Scientist: What is the target?

Colleague: Thiosulfate sulfurtransferase/rhodanese-like domain-containing protein 1, isoform X1, from Dipodomys, possibly just one domain of it. The site is mostly helical, with some loop residues, and mixes hydrophobic and polar side chains.

Scientist: The target sequence is: MLQALRRPVGSTFPRLKIAVRTMTGVPTVSLPELRSLLASGRARLIDVRSREEAAAGTIPGALNIPVSELESALRMDPATFQALFSEEKPRLEDENLVFFCQMGKRGFQATQLARALGYTGARNYSGAYKEWSEKDH

The starting binder, a 63-residue minibinder, is: QQHQHLSGAQRRRVRRRRRQLIEYFRRQGRYKNVDAFKKMSDEEFDKVLEEFDEMMGPHQFLQ

The predicted pose of the binder on its target:
């Protein structure tokens, strides 16, 4: 009795979830987890869309830092970061640093960048602003 | 010990650039930043200006 063939789709496509996970390459945050983090006040959100996109609407509490400016912002002296962004610079040990963009691509890039700079707790909200704006918060 | 102080020419540059940055942030509705910039000493602002210019590229809002 080696294999149950009662999953006809699953047995021909056993890898679908694995392939999707392999393609992301960075840790992610789901919408339910993001809601939990926001409700507890633990989320540190960075909206890496353009200034124009963020001005049209963003996730409550998000700090907008366009992806093109992110490396300089994260390398910046903490006092200067506070002066320019009116928020404390993320610490390297922060576990709930979350990046997002409109559709997921820039958020993925931002997360890779932040992790390369030592923010090992950085994650991508891969559903992005598209998902957020479409669903009841 | 000797500490850096801005020269008169440097201070005039910093004050000019402060006005430019304040206007840039004001047009974007970023009033917390404007208030913070107004409160800084010239020495503090000079450091902020260096980091901003590196991040954004100098003078782009003067075009």

How do they meet?

Colleague: Mainly through the binder's second and third helices and nearby loops, which face a stretch of the target from Glu69 to Ser86. All structures and outcomes here are computed predictions, untested by experiment. Each candidate carries one swap in the binder and is compared with the template, the best design so far.

Scientist: What does Met40Leu do to predicted binding?

Colleague: It weakens it. Met40, in a binder loop, rests against the target's Ala83. With leucine, the model cannot place the binder reliably; perhaps a branched side chain fits less easily than flexible methionine.

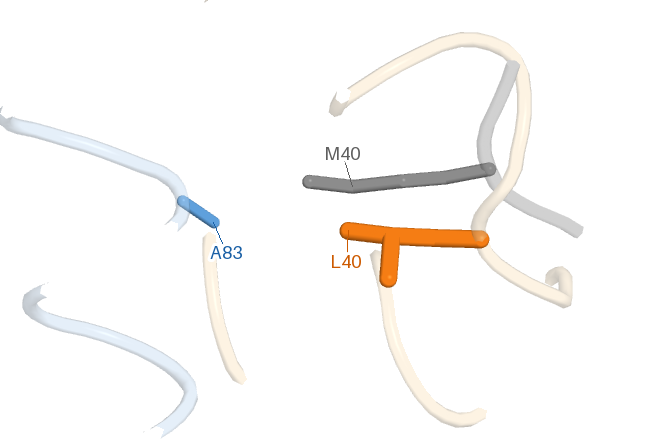
Met40Leu near the target's Ala83, with the old side chain gray, the new one orange and target residues blue. Only one of the repeated predictions is pictured each time, with dashes for its possible hydrogen bonds; the discussion ignores those that don't recur across predictions.

Scientist: Lys47Asn: keep or toss?

Colleague: Toss; predicted binding worsens. Lys47, in the third helix, only grazes the target's Thr80, yet the candidate's placement becomes uncertain. So faint a contact hardly explains that.

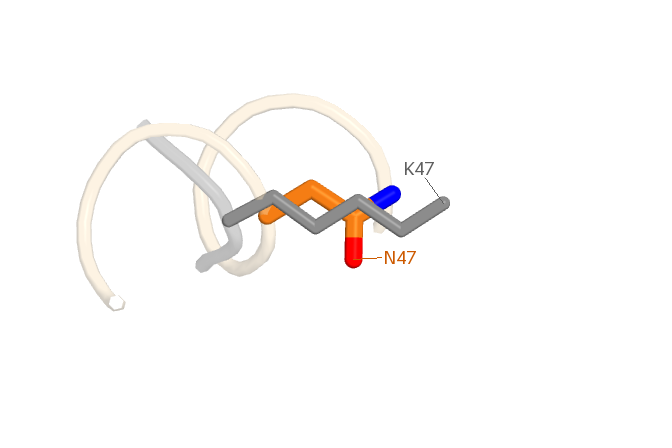
Lys47Asn overlaid on the template's pose, with no target residue close enough to show.

Scientist: Does Phe37Tyr leave binding unchanged?

Colleague: No, predicted binding goes down. Phe37, in the second helix, lies against the target's Leu84, and tyrosine yields no dependable complex. Its hydroxyl may be costly to bury in hydrophobic surroundings.

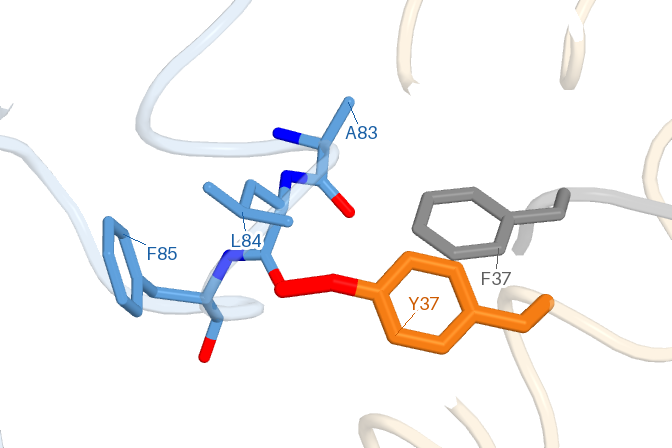
Phe37Tyr beside the target's Ala83, Leu84 and Phe85.

Scientist: In the model, does Phe52His tighten or loosen the complex?

Colleague: It loosens it. Phe52 meets the same Leu84 from the third helix. Histidine leaves the docking uncertain, plausibly because its smaller, polar ring covers a leucine poorly.

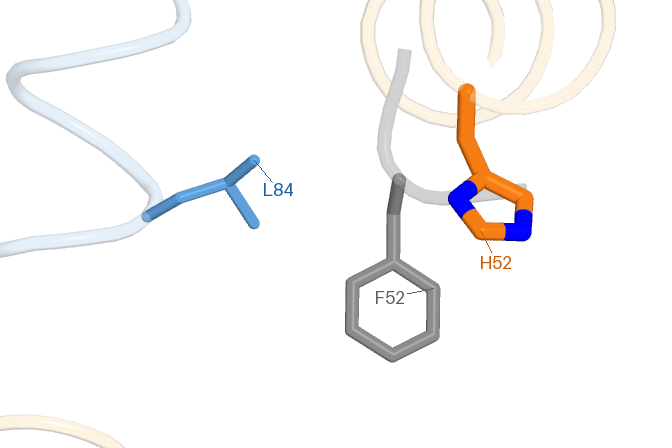
Phe52His overlaid on the template's pose, near the target's Leu84.

Scientist: What follows from Phe25Trp?

Colleague: Weaker predicted binding. Phe25, in the first helix, just brushes the target's Leu84. With tryptophan, no convincing arrangement emerges, so the larger ring may lack room.

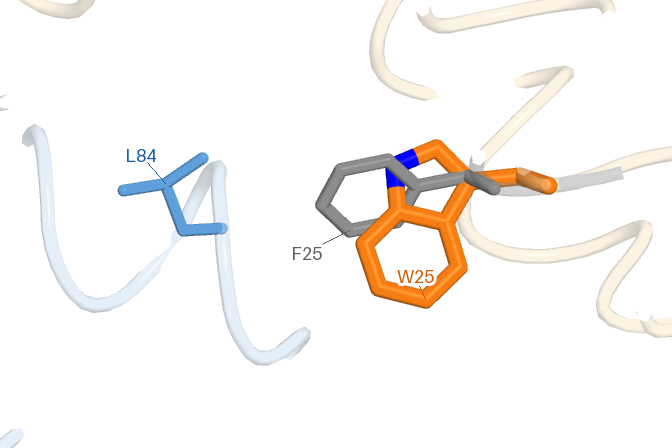
Phe25Trp overlaid on the template's pose, beside the target's Leu84.

Scientist: Is Phe37Asn one to keep or toss?

Colleague: Toss; modelled binding worsens. The ring that covers the target's Leu84 becomes a small amide, and the model finds no reliable fit. Both swaps here add polarity, which suggests a need for a nonpolar side chain.

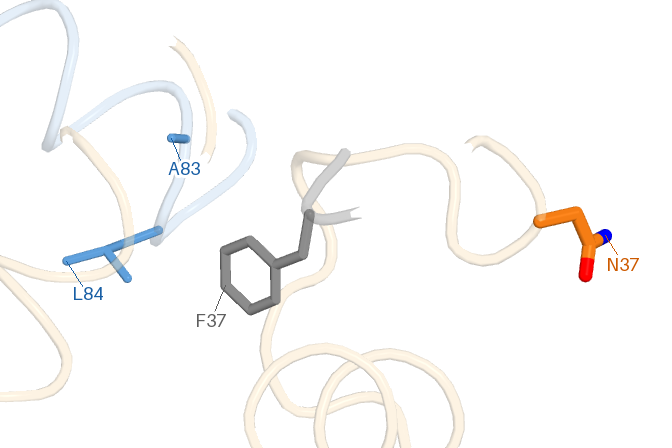
Phe37Asn overlaid on the template's pose, near the target's Ala83 and Leu84.

Scientist: Is binding the same with Ala36Thr?

Colleague: No, predicted binding goes up. Ala36, in the second helix, has no lasting target contact, whereas threonine reaches the target's Ala83 and the binder's Met40 lets go of it. The extra bulk probably fills a small gap. This candidate becomes the template.

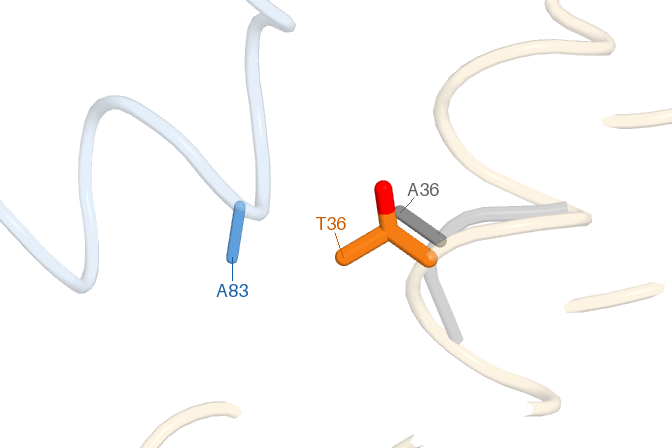
Ala36Thr next to the target's Ala83.

Scientist: On this template, does Lys47Asn tighten or loosen the modelled complex?

Colleague: It loosens it greatly. Neither residue holds a target contact, so the interface offers no explanation. Asparagine is a poorer helix former than lysine and might unsettle the third helix.

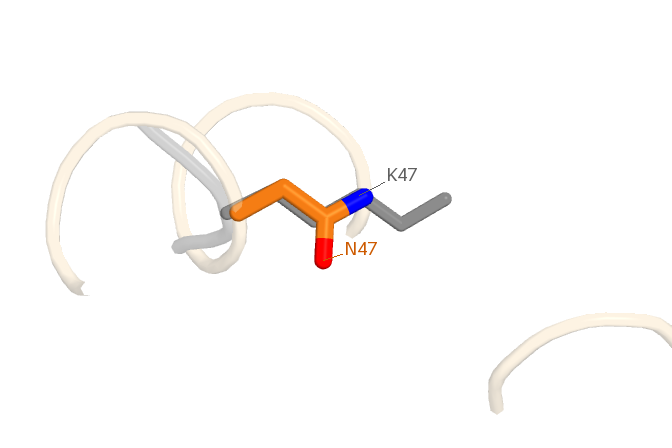
Lys47Asn, with no target residue near enough to draw.

Scientist: What consequence does Glu51His have?

Colleague: Predicted binding becomes weaker. The binder's Glu51, in the third helix, leans on the target's Met76 and Thr80, with its negative charge close to Asp77. Histidine keeps the packing and removes that repulsion, while the binder's Phe37 and Met40 gain contact with Ala83. These contacts don't account for the decline.

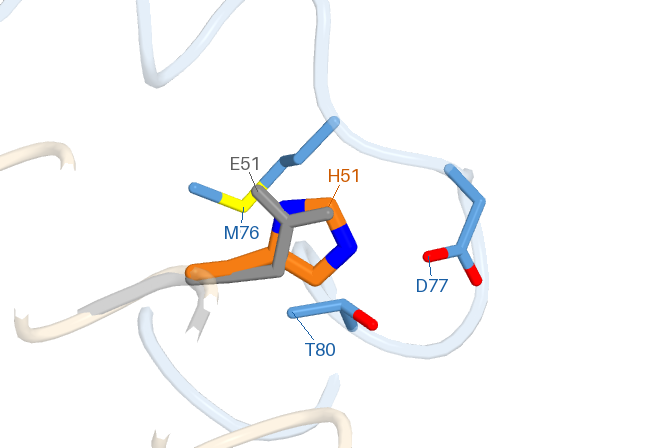
Glu51His among the target's Met76, Asp77 and Thr80.

Scientist: And Glu51Gln, keep or toss?

Colleague: Keep; predicted binding improves. Glutamine retains the packing and hydrogen-bonds to the target's Asp77, including its backbone, and to Thr80. The binder's Met55 also gains contact with Met76. Since histidine removes the charge too, the amide's hydrogen bonds are the likelier reason. The template now carries Thr36 and Gln51.

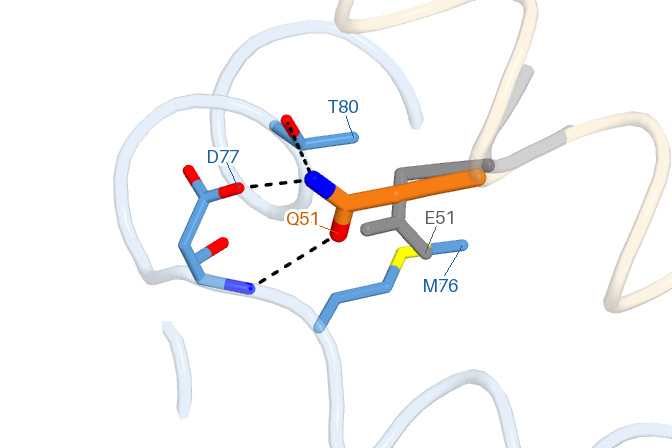
Glu51Gln with the target's Met76, Asp77 and Thr80.

Scientist: Does Asn33Lys leave binding as it is?

Colleague: No, predicted binding falls sharply. Asn33, in the second helix, hydrogen-bonds to the target's Ser86 and the backbone of Ala83 and Leu84. Lysine gives no trustworthy complex; its long, charged side chain probably cannot stand in for a neutral amide there.

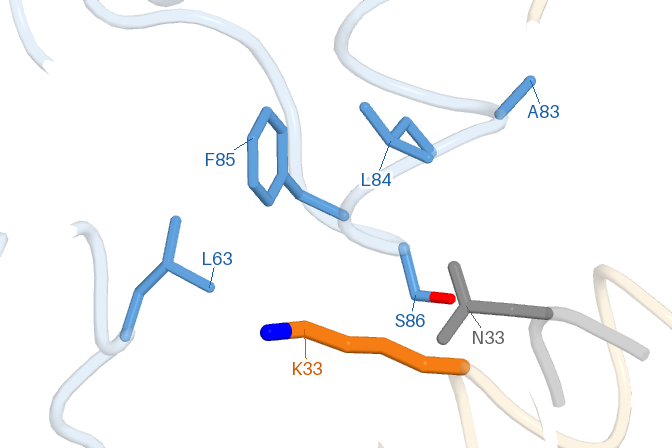
Asn33Lys near the target's Leu63, Ala83, Leu84, Phe85 and Ser86.

Scientist: Is the modelled complex tighter or looser with Phe25Val?

Colleague: Much looser. In this template Phe25 sits against the target's Leu84, which valine seems too short to reach. The binder's Thr36 also loses Ala83, though its Arg30 picks up Phe85.

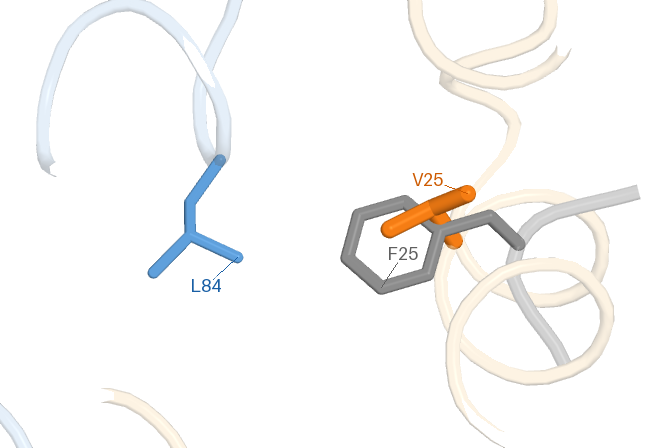
Phe25Val near the target's Leu84.

Scientist: How does Arg30Asn affect binding?

Colleague: It is predicted to weaken. Arg30, in a binder loop, hydrogen-bonds to the backbone of the target's Leu84. Asparagine bonds to Ser86 instead, apparently a poorer trade, and may lack the reach for the original partner.

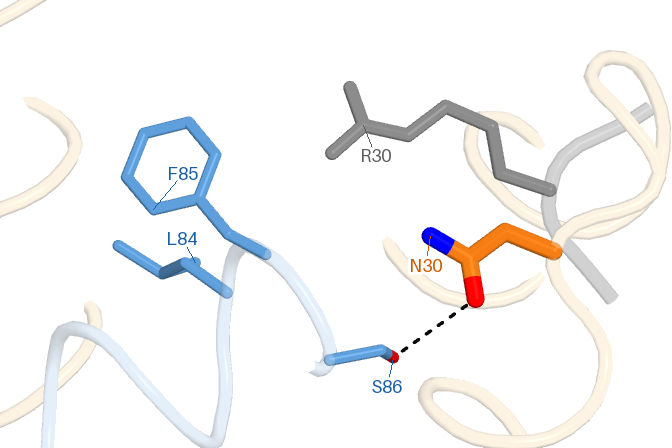
Arg30Asn beside the target's Leu84, Phe85 and Ser86.

Scientist: Keep or toss Phe37Tyr on the current template?

Colleague: Toss; predicted binding is far worse. Once again, phenylalanine's contact with the target's Leu84 gives way to an uncertain placement. The added hydroxyl seems unwelcome in both backgrounds.

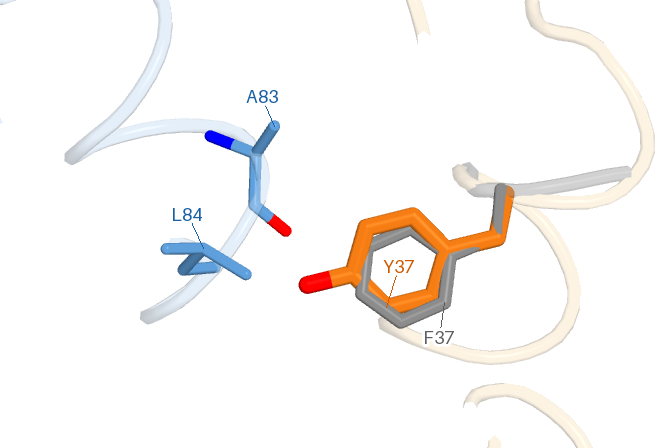
Phe37Tyr overlaid on the template's pose, near the target's Ala83 and Leu84.

Scientist: Is binding unchanged by Phe52Leu?

Colleague: No, modelled binding goes down. Leucine still touches the target's Leu84, but the target's Arg51 loses a hydrogen bond from the binder's Tyr24 and packing from its Met56. Together with the histidine result, this suggests that a large nonpolar ring helps seat the binder.

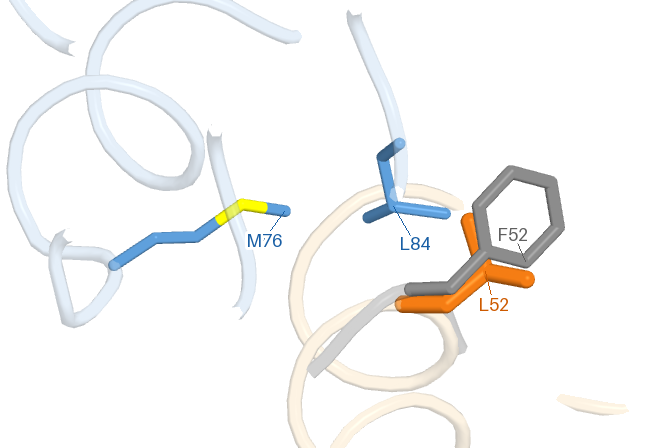
Phe52Leu with the target's Met76 and Leu84.

Scientist: Does Met55Ile tighten or loosen things in the model?

Colleague: It loosens the complex considerably. Met55, in the third helix, nestles among the target's Glu69, Ser72, Ala73, Met76 and Phe85. Isoleucine leaves the binder without a dependable position, probably because it is shorter and branches near the backbone.

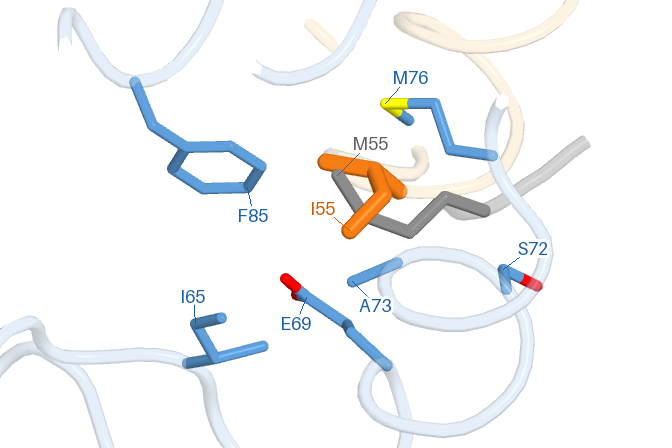
Met55Ile among the target's Ile65, Glu69, Ser72, Ala73, Met76 and Phe85.

Scientist: What is the effect of Lys47Leu?

Colleague: Predicted binding becomes weaker. Lysine here skims the target's Thr80, and leucine makes no lasting contact. Leucine suits helices, so helix preference cannot explain both replacements. Lysine's charge may matter, but the contacts leave the cause open.

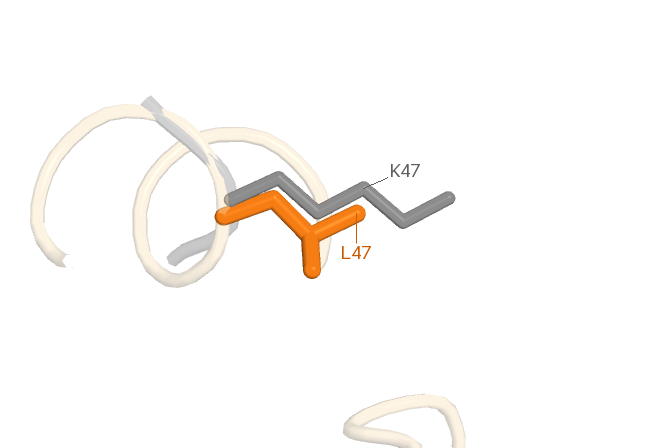
Lys47Leu, with no target residue within drawing range.

Scientist: Phe25Trp on the current template: keep or toss?

Colleague: Toss; predicted binding worsens greatly. Tryptophan still meets the target's Leu84, but the binder's Tyr24 and Arg30 lose their hydrogen bonds to Arg51 and the Leu84 backbone, and its Thr36 leaves Ala83. The extra bulk may push these neighbors out of position.

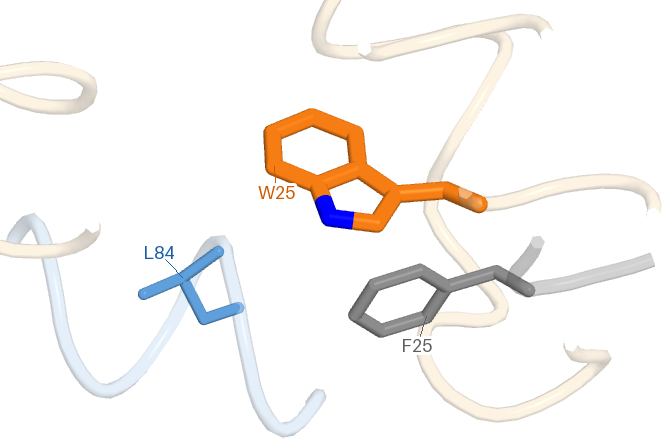
Phe25Trp against the target's Leu84.

Scientist: Does Asn33Gln leave binding unchanged?

Colleague: No, predicted binding goes up. Glutamine keeps the hydrogen bond to the target's Leu84 backbone and now packs against that residue too. The bonds to Ala83 and Ser86 disappear, as does the one from the binder's Tyr24 to the target's Arg51. The added packing may outweigh those losses, and unlike lysine, glutamine preserves the neutral amide. This candidate becomes the template.

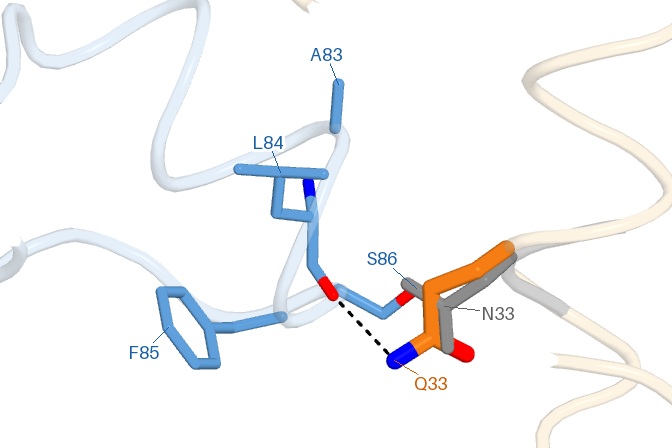
Asn33Gln beside the target's Ala83, Leu84, Phe85 and Ser86.

Scientist: Which design is best overall?

Colleague: The one combining Asn33Gln, Ala36Thr and Glu51Gln. It is predicted to bind far better than the starting binder, and its interface is modelled with confidence. Its sequence is: QQHQHLSGAQRRRVRRRRRQLIEYFRRQGRYKQVDTFKKMSDEEFDKVLEQFDEMMGPHQFLQ

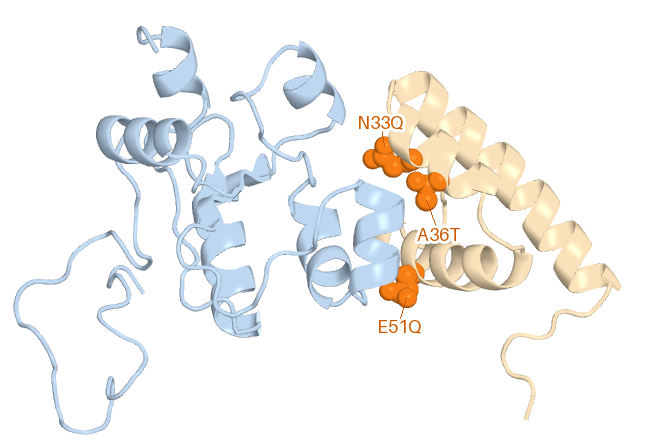
The whole final complex, with the target pale blue, the binder pale orange and the side chains that differ from the start as orange spheres.

Scientist: So what does this target want from a binder?

Colleague: The predictions favor a close hydrophobic fit around the target's Leu84, supplied by the binder's Phe25, Phe37 and Phe52, with Val48 alongside. They also favor hydrogen bonds to that leucine's backbone from Arg30 and Gln33, and a modest side chain, Thr36, against the target's Ala83.

Farther along, they favor a neutral amide at binder position 51 to bond with the target's Asp77 and Thr80, and a long, flexible methionine at 55 to settle between Glu69, Ser72, Ala73, Met76 and Phe85.

They disfavor making the three phenylalanines smaller, bulkier or more polar, as far as those changes are tried. Lysine at binder position 33, asparagine at 30, glutamate or histidine at 51 and isoleucine at 55 also fare worse. Lys47 is best retained too, even though it hardly meets the target.